# Fitting a nanobody to a helix-and-loop site on MMP0157

A protein loop with exposed backbone and nonpolar side chains poses a double problem: a binder has to cover the greasy surface while leaving polar groups with hydrogen-bond partners. The site on MMP0157, an archaeal DNA-binding protein, combined such a loop with helices bearing isoleucines and glutamines. All structures and binding outcomes here were predicted by computation, and none was measured experimentally.

Target sequence: MNPEEIRQRRLQEMQAKAQAQGAANDPEAQRQMQEQQMQYEMQKQKILRQILSEEARSRLARIKLAKPQFAEQVEMQLIQLAQAGKLPVPLTDEYFKGLLDKIYEMNRPAKKEITIMRK

Starting nanobody: EVQLVESGGGLVQAGGSLRLSCAASGFNISRTVVGWYRQAPGKQRVVVASISESGGTTYPDSVKGRFTISRDNAKNTVYLQMNSLKPEDTAVYYCAKWDARRLTSDHWGQGTQVTVSS

In silico complex, binder last:
């Protein structure tokens, strides 16, 4: 599954979640959604093992425990950049740390610029 | 048909230099991420250099400053210049291309042996 298919599948899953609110009492529909989400996550992690060195993956795993929403944004950005050929994959941990700082800056409101400097 | 062929390995004394070549066919190296990897006996294959489509490079700390990846687009060939070689650099060296659609490295060459004696 290529990165654009992963993004499209993610968007379709979000739309299916909105529809499934009306089908929340259908156990078979919920089971199919859970299986699709698990397959999506497994494919994403397989791709990330190709993009990141072992040390960089460990760093991302720690981030995922503390900030799961930020970690997902990082994962999707990594896949997009790798698809565009912009990353010298697989990334070393030092390269990944620098990229994390850039992704964090893009996701922060400007009013918190002083807080960024302390991190 | 996509193929990658490594060459340039051999026996060299510690402190010496070698230049490996990865001759590519069936694709354009200027539009592809290409990496050099090595596998020592009993160990996993690990990256030692990678070059992106735009020419950005990355190296692990163990080889940084000693190894340089480069490419010659006219010859469709990627190189790994290895300087100040150490016995721990002894391994089979491989090149592989990145498949940006499948998000995986593939089309591995047969490898070239590098042996660094003390």
């Amino acid at each position: 599954m290529n990165p654009e298919e992963i993004r499209q599948r993610r968007l379709q899953e979000m739309q299916a979640k909105a529809q499934a609110q009306g089908a929340a009492n259908d156990p078979e529909a919920q089971r199919q959604m859970q299986e699709q989400q698990m397959q999506y996550e497994m494919q994403k992690q397989k791709i990330l093992r190709q993009i990141l060195s072992e040390e960089a993956r460990s760093r991302l795993a720690r981030i995922k425990l503390a900030k799961p929403q930020f970690a997902e944004q990082v994962e999707m950005q990594l896949i997009q950049l790798a698809q565009a050929g912009k990353l010298p994959v697989p990334l070393t941990d030092e390269y990944f740390k620098g990229l994390l700082d850039k992704i964090y800056e893009m996701n922060r409101p400007a009013k918190k610029e002083i807080t960024i400097m302390r991190k | 048909e996509v193929q990658l062929v490594e060459s340039g390995g051999g026996l060299v004394q510690a402190g010496g230099s070698l230049r490996l070549s990865c001759a590519a066919s069936g694709f354009n190296i200027s539009r592809t991420v290409v990496g050099w990897y090595r596998q020592a006996p009993g160990k996993q294959r690990v990256v030692v250099a990678s070059i992106s489509e735009s020419g950005g490079t990355t190296y692990p700390d163990s080889v940084k400053g000693r190894f340089t990846i480069s490419r010659d687009n006219a010859k469709n060939t990627v190189y790994l210049q290895m300087n100040s070689l150490k016995p721990e650099d002894t391994a089979v060296y491989y090149c592989a291309k990145w498949d940006a659609r499948r998000l995986t490295s593939d089309h591995w060459g047969q490898g070239t042996q590098v042996t660094v004696s003390s």

Residues were numbered sequentially along each chain, without an antibody numbering scheme. At the start, the binder's CDR2 lay against the target loop around Pro88, while CDR3 reached the helices. Each candidate was built on and compared with the baseline, the best design up to that point. All substitutions were in the binder.

## Candidate 1

T58K/W98S underperformed in silico. Binder Thr58 had touched target Pro88 and hydrogen-bonded to Thr92. Binder Trp98 had covered target Gln50, Ile51 and Val89 and bonded to the backbone of Ala82. The candidate could not be placed reliably. Losing the broad aromatic ring was a plausible cause, but neither substitution was tested alone.

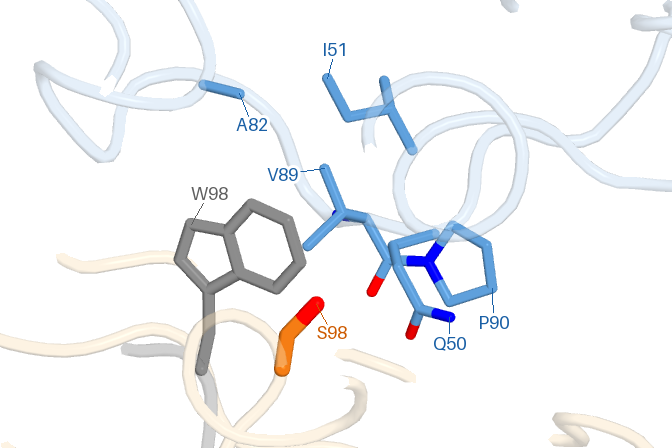
W98S overlaid on the baseline pose near target Gln50, Ile51 and Val89, with the old side chain gray, the new one orange and target residues blue. Each close-up shows one of several predicted models, with close polar atoms joined by dashes; only those that persist from model to model count as bonds in the text.

## Candidate 2

A100L was predicted to bind worse. In CDR3, Ala100 had rested against target Gln83. Leucine offered more nonpolar surface, but no dependable binding geometry emerged in this background, so the contacts left the loss unexplained.

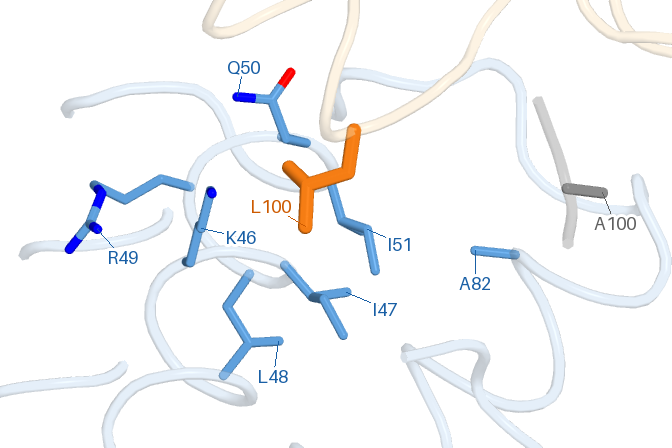
A100L overlaid on the baseline pose near target Ile47, Gln50 and Ala82.

## Candidate 3

With T58W, predicted binding was reduced and the binder's placement became uncertain. Tryptophan, like lysine earlier, removed the short hydroxyl-bearing side chain that bonded to target Thr92, suggesting that threonine suited this CDR2 position in both size and polarity.

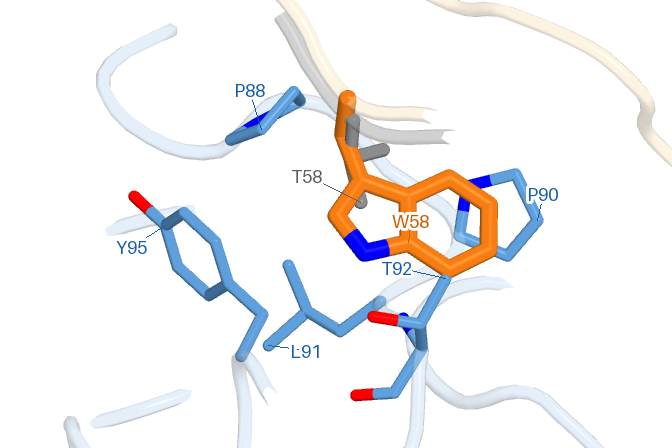
T58W overlaid on the baseline pose near target Pro88, Thr92 and Tyr95.

## Candidate 4

S54E/Y59T outperformed the start in silico and became the baseline. In CDR2, Ser54 had made no consistent contact, whereas Glu54 grazed target Gly85 and Lys86. Binder Thr59 kept tyrosine's light contact with target Thr92 and also brushed Glu94. Attraction between glutamate and lysine may have helped, although either substitution could have contributed.

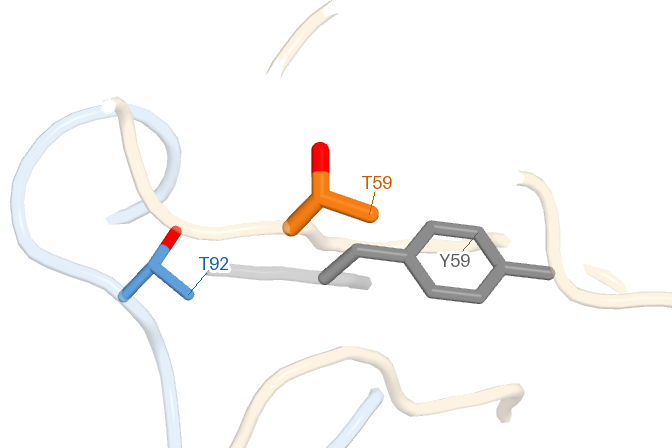
Y59T beside target Thr92.

## Candidate 5

E53Q/L103V sharply reduced predicted binding, leaving no credible pose. Binder Glu53 had met target Gly85 through packing and a backbone-to-backbone hydrogen bond, which glutamine could in principle retain. In CDR3, Leu103 had nestled against target Ile47, Ala82 and Gln83, a helical patch that the shorter valine may have struggled to reach.

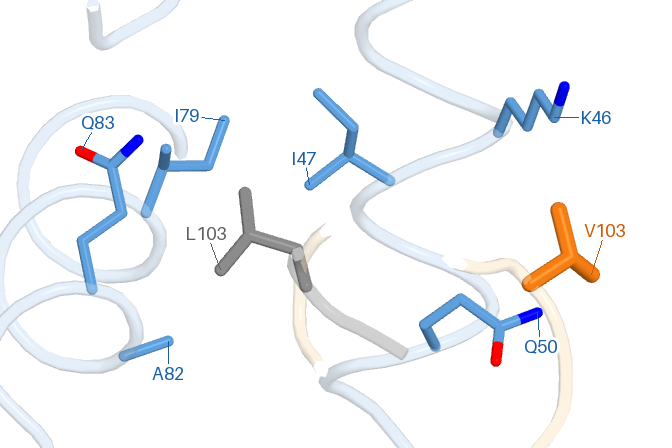
L103V overlaid on the baseline pose near target Ile47, Ala82 and Gln83.

## Candidate 6

The modelled interface deteriorated greatly with S50M. In CDR2, Ser50 had sat against target Pro88 and hydrogen-bonded to the backbone of Pro88 and Val89. Methionine added bulk and removed the hydroxyl, which probably explained why no convincing complex formed.

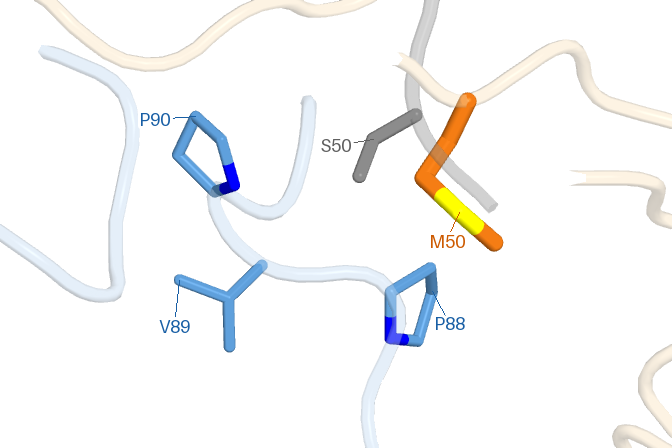
S50M beside target Pro88, Val89 and Pro90.

## Candidate 7

T104N left predicted binding essentially unchanged and was not kept. In CDR3, Thr104 had packed against and hydrogen-bonded to target Gln50, which asparagine only skimmed. Binder Ser50 also lost its bond to the backbone of target Pro88. Those particular bonds therefore seemed dispensable.

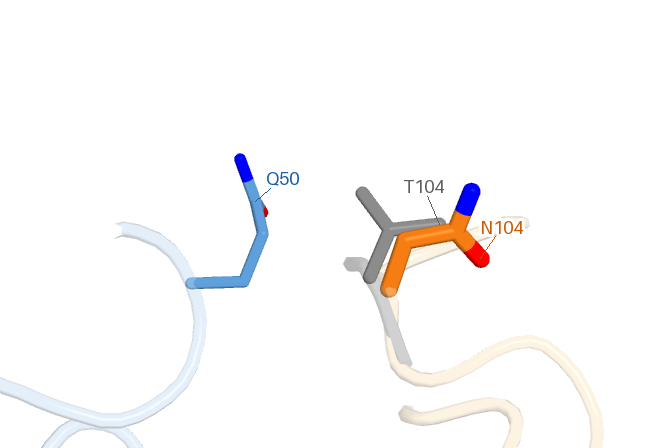
T104N beside target Gln50.

## Candidate 8

E54W/W98V was predicted to bind far worse, with no trustworthy pose. Binder Glu54 had only grazed the target loop, while Trp98 had spanned target Gln50, Ile51 and Val89. Valine was probably too small to do the same, though replacing the charge at position 54 may also have mattered.

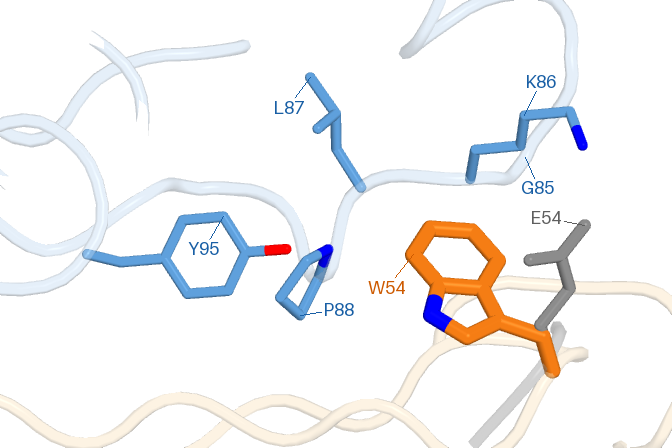
E54W overlaid on the baseline pose near target Gly85, Lys86 and Pro88.

## Candidate 9

S50F/E54Q underperformed badly in silico, and its contacts could not be resolved. Phenylalanine put a rigid ring where serine had bonded to the target backbone, and glutamine neutralized the charge near target Lys86. Either could have loosened CDR2's hold.

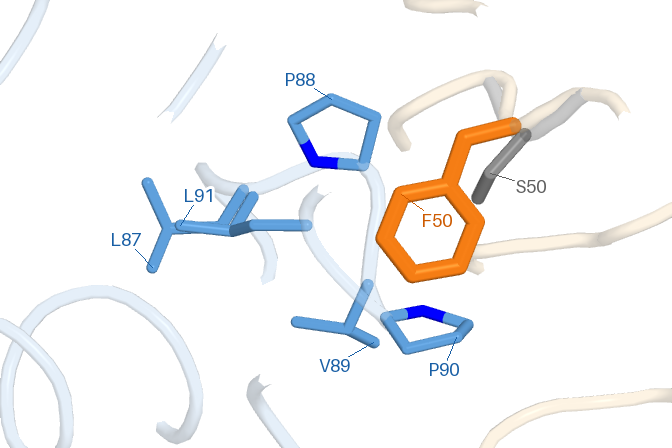
S50F overlaid on the baseline pose near target Pro88, Val89 and Pro90.

## Candidate 10

Predicted binding fell steeply with S50R/L103I, which had no well-defined placement. Arginine could donate hydrogen bonds but was probably too long for serine's niche beside target Pro88. Isoleucine kept leucine's volume while branching closer to the backbone, possibly spoiling the fit against target Ile47 and Ala82.

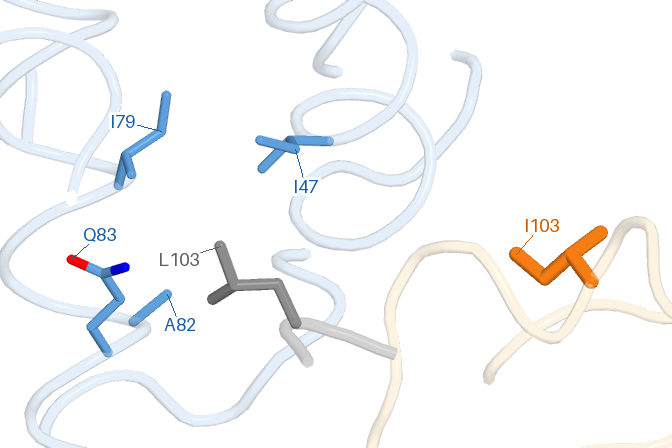
L103I overlaid on the baseline pose near target Ile47, Ile79 and Ala82.

## Candidate 11

T59Y/L103I was predicted to bind much worse and yielded no reliable complex. Binder position 59, in light contact with target Thr92 and Glu94, merely regained its starting tyrosine. This cast suspicion on isoleucine's shape against the helices, although the reversion could have shared the blame.

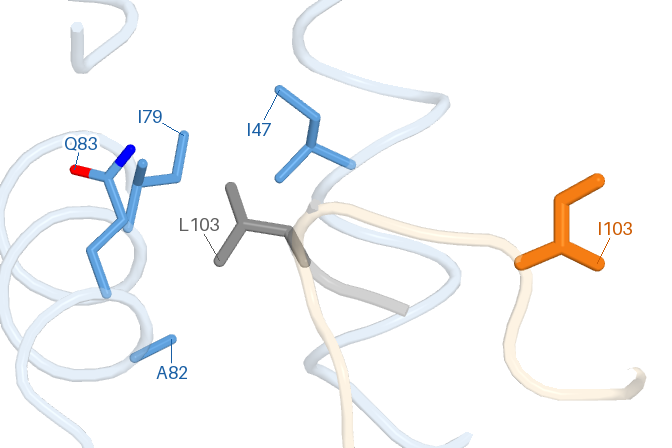
L103I overlaid on the baseline pose near target Ile47, Ala82 and Gln83.

## Candidate 12

E54L reduced predicted binding and left the pose in doubt. Leucine offered no charge to complement target Lys86, so this single substitution supported an electrostatic role for binder Glu54 despite its light contact.

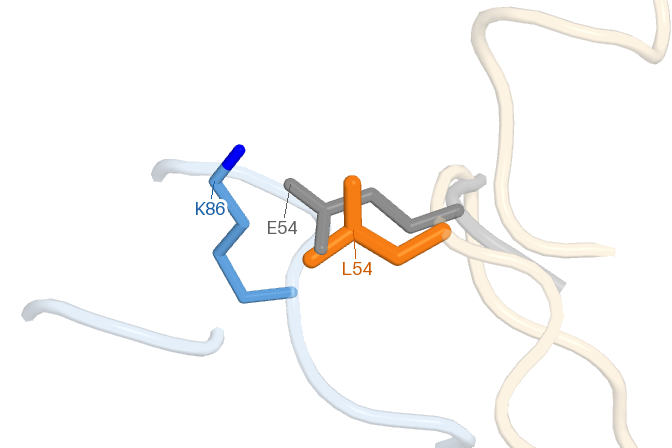
E54L beside target Lys86.

## Candidate 13

With S52M/L103V, the modelled interface deteriorated severely and no clear pose remained. In CDR2, Ser52 had fitted against target Lys86, Leu87 and Pro88. Methionine may have crowded that loop, while valine again shortened the binder's reach toward the helices.

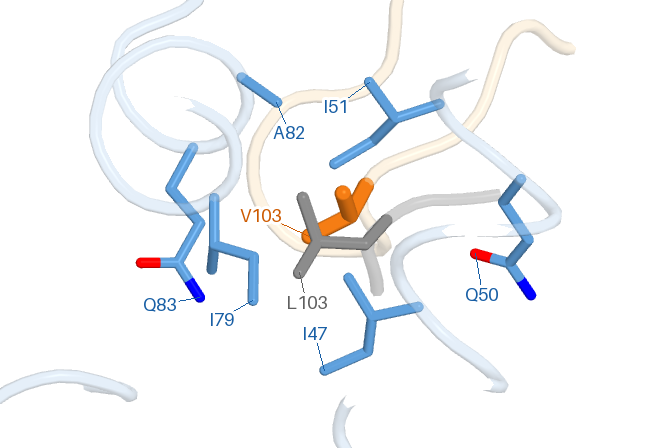
L103V near target Ile47, Ile51, Ile79 and Ala82.

## Candidate 14

S50I underperformed by a wide margin in silico, with no secure placement. Like methionine, isoleucine could not reproduce serine's side-chain bonds to the target backbone. Although target Pro88 and Val89 were nonpolar, this spot appeared to call for a small polar partner.

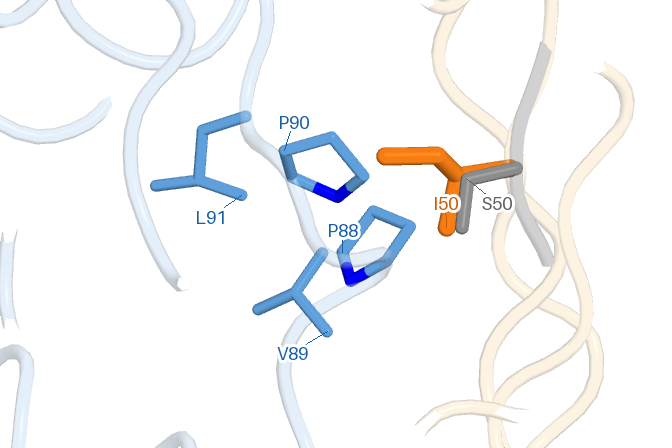
S50I overlaid on the baseline pose near target Pro88, Val89 and Pro90.

## Candidate 15

A100L improved predicted binding and was carried forward. Binder Leu100 kept alanine's contact with target Gln83 and extended to Gly85. Meanwhile, binder Val33 lost contact with target Pro88, and binder Thr104 lost its bond to target Gln50. The same substitution had underperformed in candidate 2, before S54E/Y59T was present. Those CDR2 changes may have steadied a pose with room for leucine.

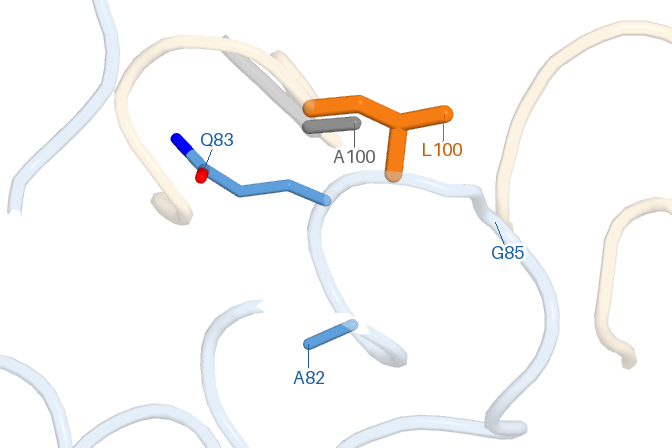
A100L beside target Ala82, Gln83 and Gly85.

## Candidate 16

G56S/S105P was predicted to bind better and became the baseline. In CDR2, Gly56 had brushed only target Pro88, whereas serine also grazed Lys86 and Tyr95. In CDR3, Pro105 lightly touched target Gln50, where serine had made no lasting contact, and Leu100 slipped away from target Gly85. With the new contacts so faint, the gain may have come from stiffer binder loops, since both substitutions restricted backbone freedom.

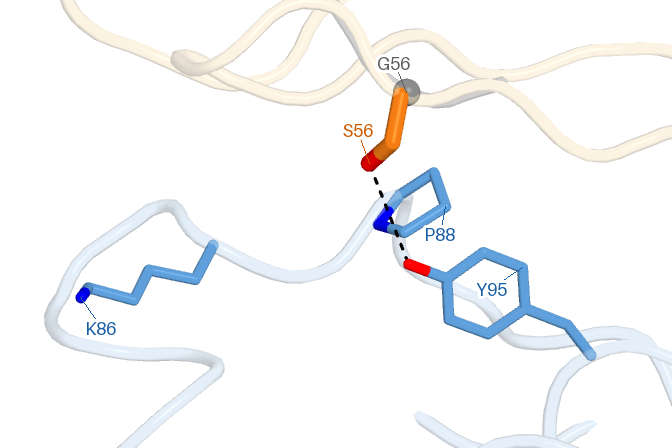
G56S near target Lys86, Pro88 and Tyr95.

## Candidate 17

S50I/T59L greatly reduced predicted binding, and the binder could not be positioned with confidence. Its Ser50 had bonded to the backbone of target Val89, while its Thr59 had only skimmed target Thr92. Given candidate 14, S50I alone could have accounted for the loss.

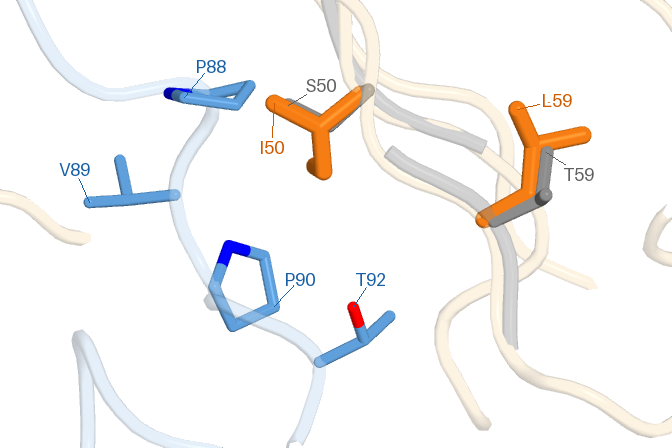
S50I/T59L overlaid on the baseline pose near target Pro88, Val89 and Thr92.

## Candidate 18

I51W/L103T underperformed heavily in silico and gave no dependable pose. The binder's Ile51, in CDR2, had scarcely met target Pro88, but its Leu103 had engaged target Ile47, Ile51, Ile79, Ala82 and Gln83. Small, polar threonine probably suited that largely hydrophobic patch poorly, and tryptophan may have distorted CDR2.

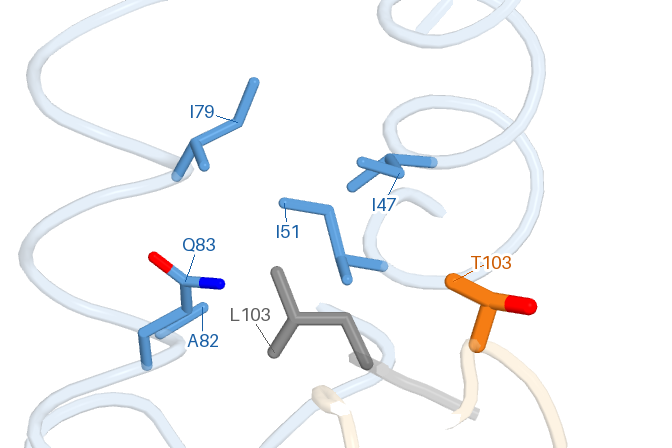
L103T overlaid on the baseline pose near target Ile47, Ile51 and Ile79.

## Candidate 19

R101S/P105S was predicted to bind far worse. The backbone of binder Arg101 had hydrogen-bonded to target Gln83, and binder Pro105 had brushed target Gln50, but neither serine held a steady contact. Binder Trp98 also lost target Pro90, and binder Leu103 lost target Ile51 and Ile79. These wider losses suggested that CDR3 had shifted as a whole.

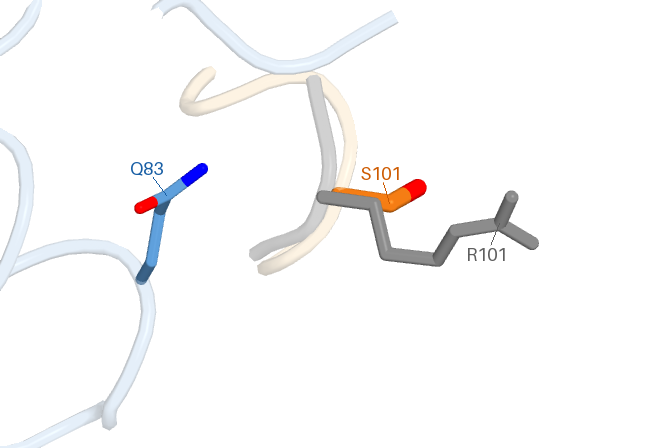
R101S near target Gln83.

## What the predictions favored

Candidate 16 was the best overall. It carried S54E/G56S/Y59T/A100L/S105P and was predicted to bind far better than the start, with a confidently modelled interface.

Final nanobody: EVQLVESGGGLVQAGGSLRLSCAASGFNISRTVVGWYRQAPGKQRVVVASISEEGSTTTPDSVKGRFTISRDNAKNTVYLQMNSLKPEDTAVYYCAKWDLRRLTPDHWGQGTQVTVSS

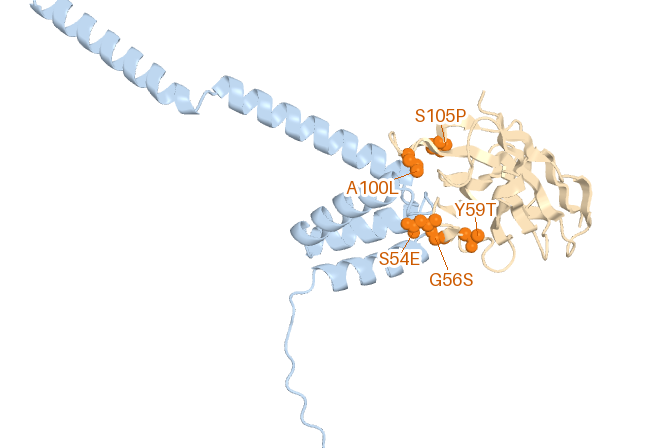
The final complex, with the target pale blue, the binder pale orange and side chains that differ from the start as orange spheres.

Along the target loop, the predictions favored small polar binder residues: Ser50 bonding to the backbone of target Val89, Ser52 against target Leu87 and Pro88, and Thr58 bonding to target Thr92. They also favored a negative charge at binder position 54, where glutamate formed a salt bridge with target Lys86 in the final model.

At the helices, they favored hydrophobic side chains of the appropriate shape. Binder Trp98 bridged helix and loop, and Leu103 covered the target's isoleucine patch. Binder Leu100 helped only once S54E/Y59T was in place, while Ser56, Thr59, Arg101 and Pro105 were supported only by paired changes.

The predictions argued against bulk at binder positions 50 and 58, and against trading the charge of Glu54 for a nonpolar side chain. Every candidate that replaced binder Trp98 or Leu103 also underperformed, even with isoleucine for leucine, though each of those carried a second substitution.